Student: A glutamate one place from the target's C-terminus sits between two arginines of this antibody Fv. The target is a Mu-like prophage FluMu N-terminal domain-containing protein.

Target sequence: MTDNTVRVRVAGSQFRFDREQFTRDDTLEVLERVAAKHPNTLEPVDSDDGDEEDDDIEPIPEDELDPHPSELTVDELETRLGNVDDLELLHGILEAEQSNKKRDTAVDSITGRLAELEG

Starting Fv: VH: EVQLVQSGAEVKKPGASVKVSCKASGYTGRYYFIHWVRQAPGQGLEWIGGILLPTEYSYYRRKFQGRVTMTADTSTSTVYMELSSLRSEDTAVYYCARLRRRKGYKRRRSDYWGQGTLVTVSS VL: DVQVTQSPSSLSASVGDRVTITCRSSQSKPSRSGRTTYSWYLHKPGKAPQLLIYDTSILESGVPDRFSGSGSGTDFTLTISSLQPEDFATYYCLQKKNFLQTFGQGTKVEIK

A model of the two together, with the target as the first chain:
């Protein structure tokens, strides 16, 4: 029975599949269940990620934020930020905070999370 | 590809200020951090601070708070670091850098470092 | 005001040796707003620092697989499985916590 495939990148030093050997950063198509069996060795990519060094960030528009940062205390916002790995969402949250309450501790927390991810 | 090109070496007297530039060539995107790191002779690498573009929100290690200012000119893709009240211990090579993104984000971003700028502070 | 301490401060080794460098943070608690991650850099005189390992254990593209990283909590390790002549350099760990970056003091690896 054939299931859906997913494009993955070899994150380990090498990966052997279907009698072929792949090395770090090679990409290949595998069944979703094969990718699930090797979560530390194979990581998912979309079709655009393999060759791009830079990208544009499109912040999530303020009216699409749920919850909006103004609806949260700084402590609640910090808790939310700990679970967010999406740069477009984080930049959206930052722009919304800066154009509304503009709380110094909130801006610090959002920017700190961005720094952990953006490098 | 992105390259970071820094301004040339500087010789300063104690008490003066220095402003080092870091120009990005190639497309960097609109949203990124530039960090500044220095190395004094015989010493290790020391992070000074960083600046988030395009907001120019900047943050500094406590040791430098009050003496360092980071700014940007987005029209020229250039970031500046100004260090004031210079002392002899500020003699160092100063680097700007755009650091590697964390694993798992959908687009990879490599580490990019400037070539370094020697600042010499001497009487 | 996290301190990050590397051990040893320096070492001499021969080509082919296994080299282990450790990095220890003065704090064991993660930040409330985010995650603490570690990177390892190689630095040679007159050159910019070169990233080797990021997110504690992930090898940067183009870096030879003789380099590996591991660790958890406050203790983190860079291992070079078989030292090569080009590996003569000073090595730094970098802690990323919130917006702060903290380098260890460095480990100078000299090839005899």
């Amino acid at each position: 029975m054939t299931d859906n495939t997913v494009r993955v990148r070899v994150a380990g030093s090498q990966f052997r599949f279907d009698r072929e050997q792949f090395t770090r950063d090679d990409t290949l198509e595998v069944l979703e269940r094969v990718a699930a069996k090797h979560p530390n060795t194979l990581e998912p990519v979309d079709s655009d990620d393999g060759d791009e060094e830079d990208d544009d960030i499109e912040p999530i528009p303020e009216d699409e934020l749920d919850p909006h940062p103004s609806e949260l205390t700084v402590d609640e916002l910090e808790t939310r930020l700990g679970n967010v790995d999406d740069l477009e969402l984080l930049h959206g949250i930052l722009e919304a905070e800066q154009s509304n309450k503009k709380r110094d501790t909130a801006v610090d927390s959002i920017t700190g999370r961005l720094a952990e991810l953006e490098g | 590809e992105v390259q970071l090109v820094q301004s040339g070496a500087e010789v300063k007297k104690p008490g003066a200020s220095v402003k080092v530039s870091c120009k990005a060539s190639g497309y960097t995107g609109r949203y990124y951090f530039i960090h500044w790191v220095r190395q004094a002779p015989g010493q290790g690498l020391e992070w000074i601070g960083g600046i988030l573009l395009p907001t120019e929100y900047s943050y500094y290690r406590r040791k430098f708070q009050g003496r360092v200012t980071m700014t940007a000119d987005t029209s020229t893709s250039t970031v500046y670091m100004e260090l004031s009240s210079l002392r002899s211990e500020d003699t160092a090579v100063y680097y700007c850098a755009r650091l590697r993104r964390r694993k798992g984000y959908k687009r990879r971003r490599s580490d990019y470092w400037g070539q370094g700028t020697l600042v010499t502070v001497s009487s | 005001d996290v301190q990050v301490t590397q051990s040893p401060s320096s070492l001499s080794a021969s080509v082919g040796d296994r080299v282990t460098i450790t990095c220890r943070s003065s704090q064991s608690k993660p930040s409330r707003s985010g995650r603490t991650t570690y990177s390892w850099y190689l630095h040679k005189p007159g050159k910019a620092p070169q990233l080797l390992i990021y997110d504690t254990s992930i090898l940067e593209s183009g870096v030879p697989d003789r380099f590996s990283g591991s660790g958890s909590g406050t203790d983190f390790t860079l291992t070079i499985s078989s030292l090569q002549p080009e590996d003569f350099a000073t090595y730094y760990c970098l802690q990323k916590k919130n917006f702060l970056q903290t380098f260890g003091q460095g480990t100078k690896v000299e090839i005899k």

How should I read the site?

Tutor: That glutamate is E118, numbering sequentially along each chain, including the antibody's. The site combines helices with a very acidic loop. Every structure here is a computed model, and every outcome a prediction rather than a measurement.

Student: What does heavy-chain Y31P do in CDR-H1?

Tutor: The modelled interface deteriorates. The tyrosine rests against target I57, P59 and H91 and hydrogen-bonds to E95. Proline offers neither its reach nor its hydroxyl, and this candidate cannot be placed reliably on the target.

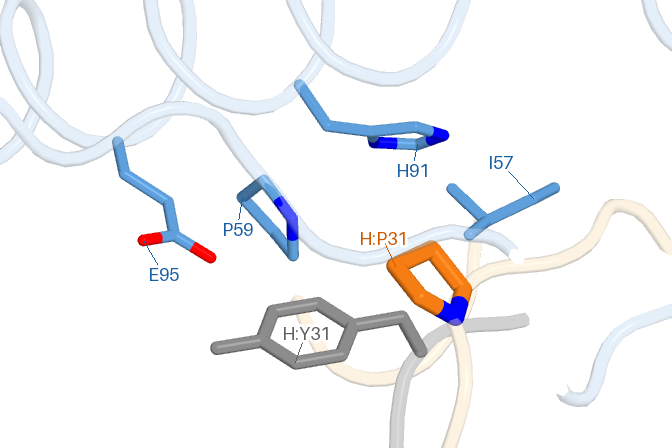
Heavy-chain Y31P beside target I57, P59, H91 and E95, with the old side chain gray, the new one orange and the target blue. These views use one predicted model apiece and draw its polar contacts as dashes; the text goes by what most predictions agree on, which may be fewer bonds.

Student: And light-chain S31Y, in CDR-L1?

Tutor: The ranking is essentially unchanged. Serine only grazes target E116, and tyrosine finds no lasting partner. The starting design remains the current lead.

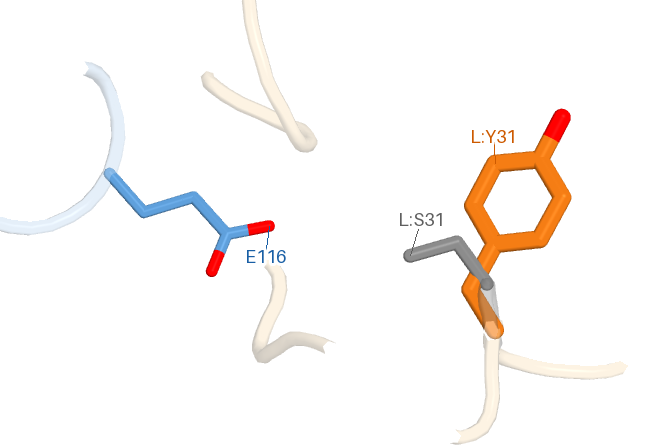
Light-chain S31Y with target E116.

Student: What about heavy-chain Y31R?

Tutor: It ranks about level, so tyrosine stays. Arginine still lies against target P59 and H91, hydrogen-bonds to the I57 backbone and forms a salt bridge with E95. Gains elsewhere may be offset by heavy-chain Y57 losing its hydrogen bond to target D108 and its contact with T111.

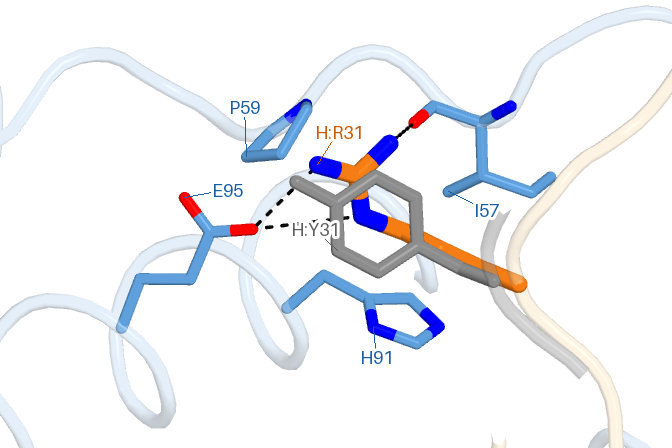
Heavy-chain Y31R with target I57, P59, H91 and E95.

Student: How does light-chain N98K fare in CDR-L3?

Tutor: It outperforms the start in silico and becomes the current lead. Asparagine touches target G112 and makes a backbone hydrogen bond to E116. Lysine lies along both and reaches E78 for a salt bridge. However, the pose shifts and light-chain R32 loses its own bridge to E78, so the new charge pair may not explain the gain.

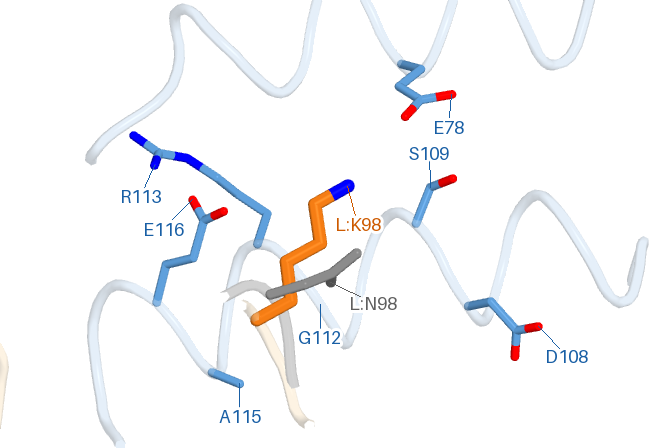
Light-chain N98K with target residues including E78, G112 and E116.

Student: What happens with heavy-chain R108K, in CDR-H3?

Tutor: The modelled interface improves, and the swap is kept. In the current lead, arginine has no stable partner, whereas lysine contacts target D48. Heavy-chain S110 and Y112 also gain hydrogen bonds to target E52, suggesting that the slimmer cation lets this stretch settle against the acidic loop.

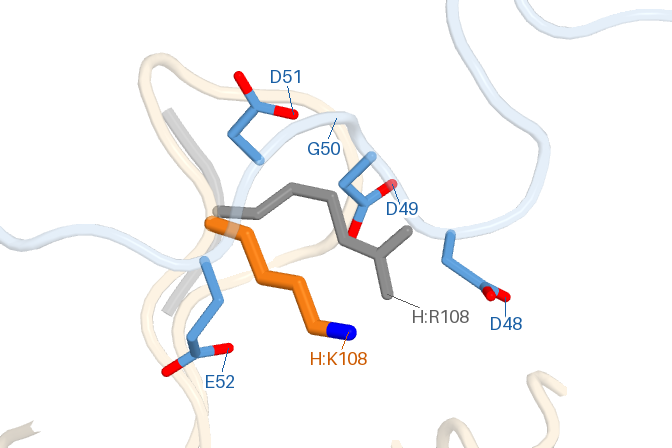
Heavy-chain R108K near target D48 through E52, with the old binder overlaid on the new pose.

Student: And heavy-chain K103R, in the same CDR?

Tutor: It is computed to be roughly neutral and is left out. Lysine contacts target R7 and pairs with E29, while arginine merely brushes D48. A new hydrogen bond from light-chain K96 to the target's A115 backbone may compensate.

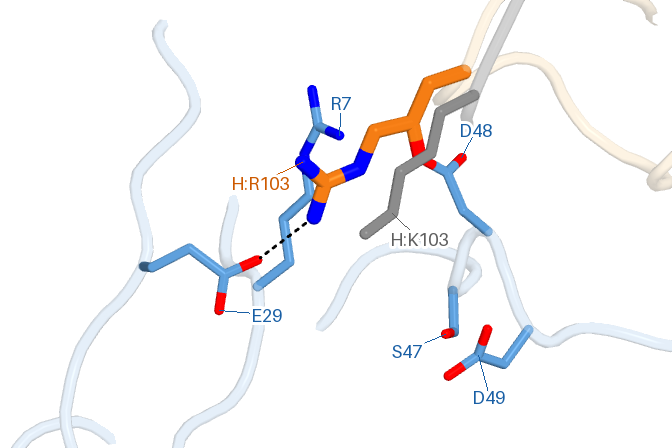
Heavy-chain K103R with target residues including R7, E29 and D48.

Student: What does heavy-chain L99I do?

Tutor: This candidate ranks worse. Both isomers touch the target's terminal G119, but the pose moves and heavy-chain R101 and R109 lose their salt bridges to target D55. Branching nearer the backbone may alter how CDR-H3 presents those charges.

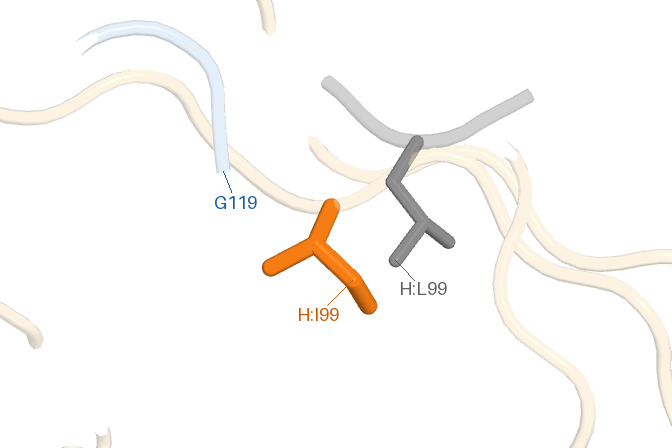
Heavy-chain L99I beside target G119.

Student: How about heavy-chain Y57T, in CDR-H2?

Tutor: It underperforms in silico. Tyrosine covers target V107, D108 and T111 along a helix and hydrogen-bonds to D108, while the shorter threonine scarcely reaches T111. The binder shifts, giving heavy-chain Y59 hydrogen bonds to T111 but taking heavy-chain F33 off target L114 and E118.

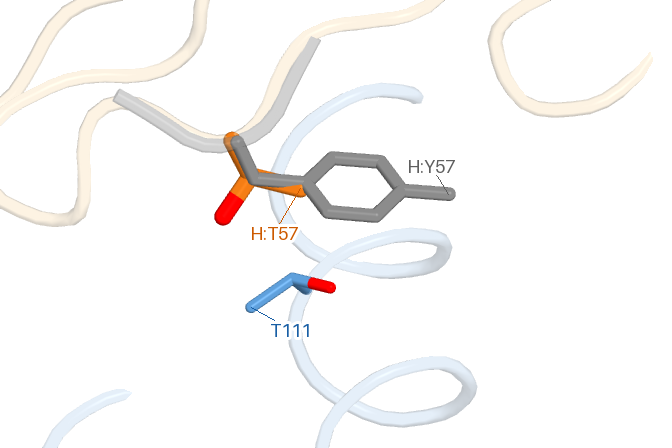
Heavy-chain Y57T near target T111, with the old binder overlaid on the new pose.

Student: And heavy-chain R109G, in CDR-H3?

Tutor: The modelled interface deteriorates sharply. Arginine forms salt bridges with both target D55 and E118, linking the acidic loop to the terminal helix. Glycine holds neither, the pose shifts, and neighboring heavy-chain S110 loses its hydrogen bonds to target E52. Extra backbone flexibility may add to the cost.

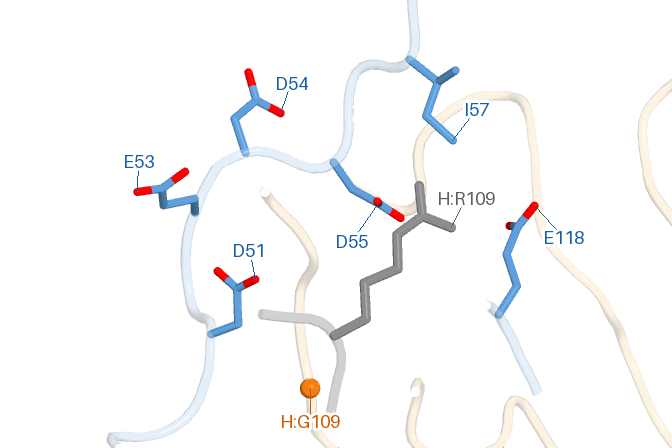
Heavy-chain R109G with target residues including D54, D55 and E118.

Student: What about heavy-chain R109K?

Tutor: That swap is computed to be unfavorable. Lysine touches target D55 but reproduces neither salt bridge. Positive charge alone seems insufficient, probably because arginine's broad guanidinium group can engage two carboxylates more readily.

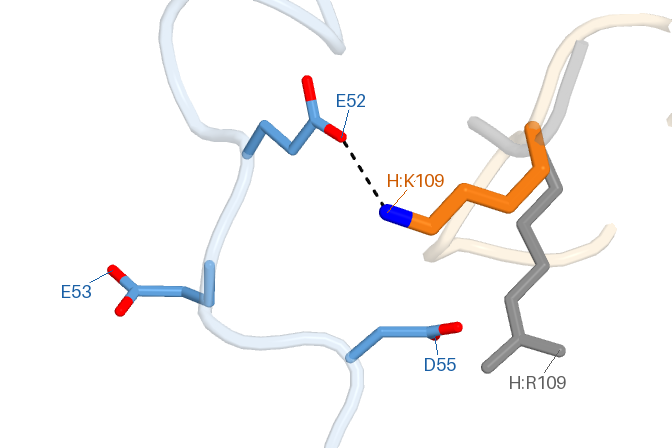
Heavy-chain R109K near target E52, E53 and D55, with the old binder overlaid on the new pose.

Student: How does heavy-chain T28E fare in CDR-H1?

Tutor: It ranks worse than the current lead. Threonine's backbone hydrogen-bonds to target D54, while glutamate makes no persistent contact. The pose changes, and heavy-chain S110 and Y112 let go of target E52. Repulsion from the acidic loop is a plausible cause.

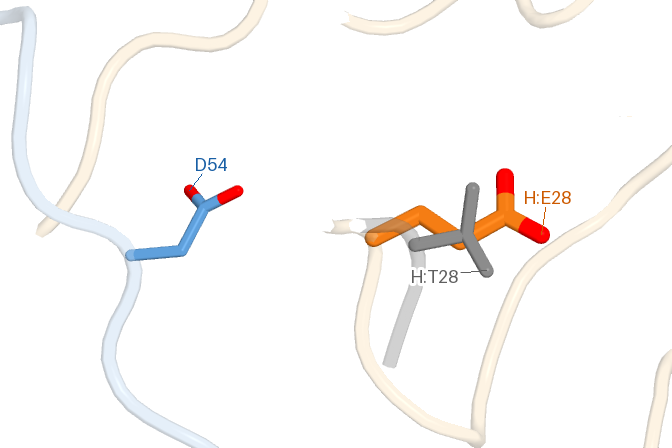
Heavy-chain T28E near target D54, with the old binder overlaid on the new pose.

Student: What comes of heavy-chain K108L?

Tutor: The candidate underperforms in silico. Lysine's contact with target D48 gives way to a glancing one between leucine and E118. In the shifted pose, heavy-chain R101 loses its bridges to target D55 and E118, and heavy-chain R109 its bridge to E118. A hydrophobic side chain seems ill suited to these acidic surroundings.

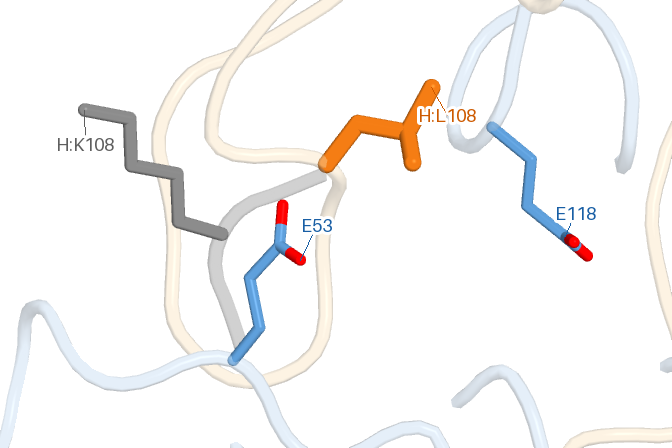
Heavy-chain K108L with target E53 and E118, the old binder overlaid on the new pose.

Student: And heavy-chain Y31H?

Tutor: The result is computed to be unfavorable. Histidine keeps the contacts with target I57, P59 and H91 and adds a hydrogen bond to the I57 backbone, but misses E95. Tyrosine and arginine both reach E95 and rank alike, which suggests that this polar link matters.

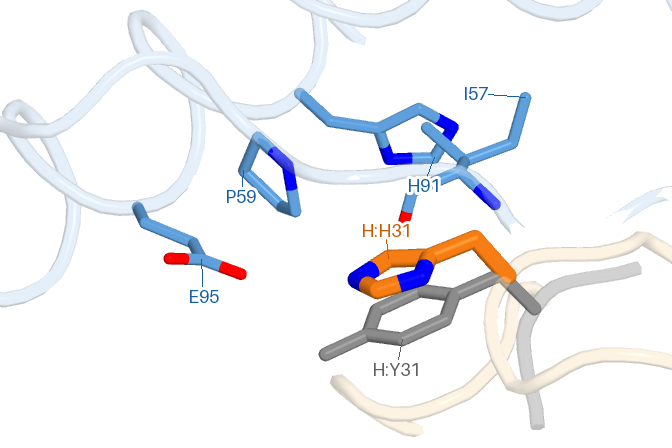
Heavy-chain Y31H with target I57, P59, H91 and E95.

Student: What does heavy-chain R102K do in CDR-H3?

Tutor: It ranks better and joins the current lead. Both residues lean on target L117 and share a backbone-to-backbone hydrogen bond with it, but lysine avoids arginine's close approach to target R113. Less repulsion probably helps, as may a hydrogen bond gained between light-chain K96 and the target's A115 backbone.

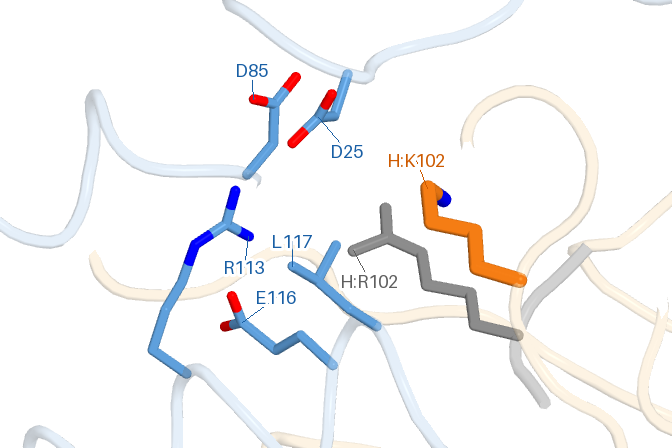
Heavy-chain R102K with target residues including R113 and L117.

Student: How about light-chain Q101W, in CDR-L3?

Tutor: Here the modelled interface deteriorates. Neither residue contacts the target consistently, so the added bulk presumably acts indirectly. The pose shifts, heavy-chain H35 and L99 move from target G119 to E118, and heavy-chain R101 loses its salt bridge with E118.

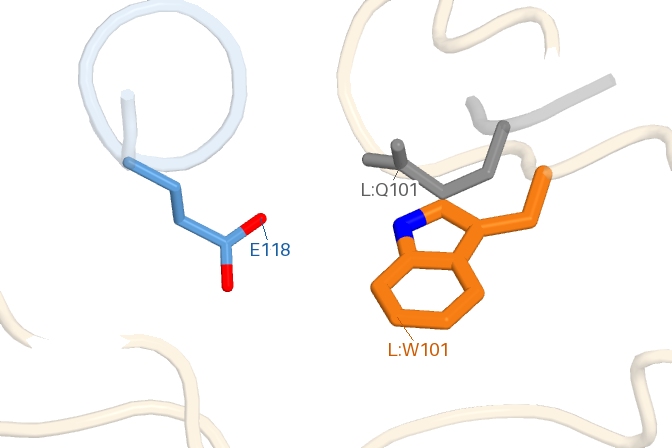
Light-chain Q101W with target E118.

Student: What does heavy-chain K108L do now that heavy-chain K102 is present?

Tutor: Again it ranks worse. The contact with target D48 disappears, leucine finds no regular partner, and the pose moves. As before, heavy-chain R109 loses its bridge to target E118, suggesting that the lysine helps position its neighbor.

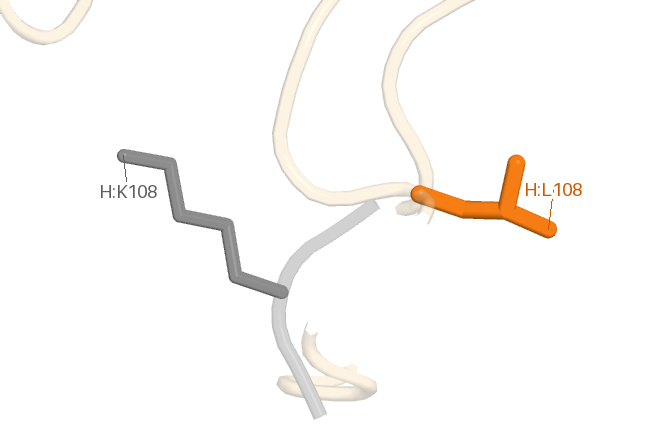
Heavy-chain K108L, with the old binder overlaid on the new pose and no target residue near enough to draw.

Student: And light-chain K98G?

Tutor: The ranking hardly moves, so lysine stays. Glycine gives up the salt bridge with target E78 and only skims G112, A115 and E116, while light-chain R35 loses its bridge to E116. The contacts do not explain this tolerance, which cautions against crediting the earlier gain to the E78 bridge.

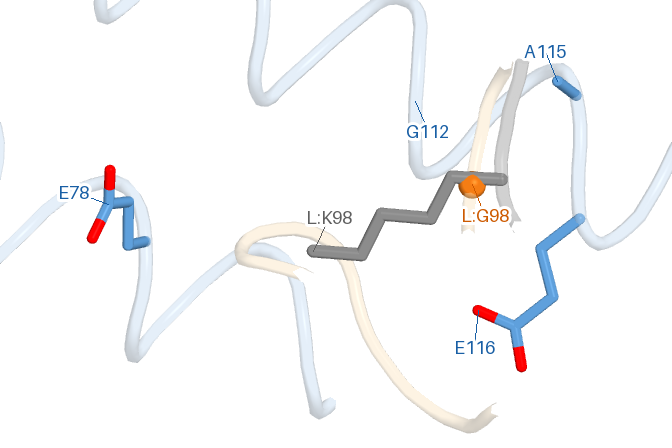
Light-chain K98G with target E78, G112, A115 and E116.

Student: Which design comes out best overall?

Tutor: The one carrying light-chain N98K with heavy-chain R108K and R102K. It ranks far better than the start, though confidence in its predicted interface is moderate.

Final Fv: VH: EVQLVQSGAEVKKPGASVKVSCKASGYTGRYYFIHWVRQAPGQGLEWIGGILLPTEYSYYRRKFQGRVTMTADTSTSTVYMELSSLRSEDTAVYYCARLRRKKGYKRKRSDYWGQGTLVTVSS VL: DVQVTQSPSSLSASVGDRVTITCRSSQSKPSRSGRTTYSWYLHKPGKAPQLLIYDTSILESGVPDRFSGSGSGTDFTLTISSLQPEDFATYYCLQKKKFLQTFGQGTKVEIK

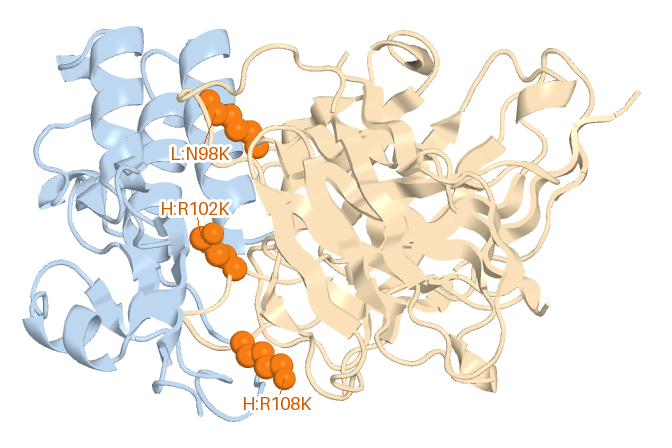
The final complex, with the target pale blue, the binder pale orange and the side chains changed from the start as orange spheres.

Student: So what does this target want from a binder?

Tutor: The predictions favor carefully placed positive charge in CDR-H3. Heavy-chain R101 and R109 span target D55 and E118, and lysine does not substitute at 109. Lysine is preferred at heavy-chain 108, beside target D48, and at heavy-chain 102, near target R113.

They also favor a long side chain at heavy-chain 31 that covers target P59 and H91 while reaching E95, tyrosine at heavy-chain 57 against the helix, and leucine at heavy-chain 99 by the target's terminus. At light-chain 98, lysine ranks above asparagine, though glycine does about as well as lysine.

The models argue against shortening those heavy-chain anchors at 31, 57 and 109, or placing glutamate at heavy-chain 28 or leucine at heavy-chain 108 near the acidic loop. They also disfavor tryptophan at light-chain 101, where bulk appears to disturb the pose without a stable contact of its own.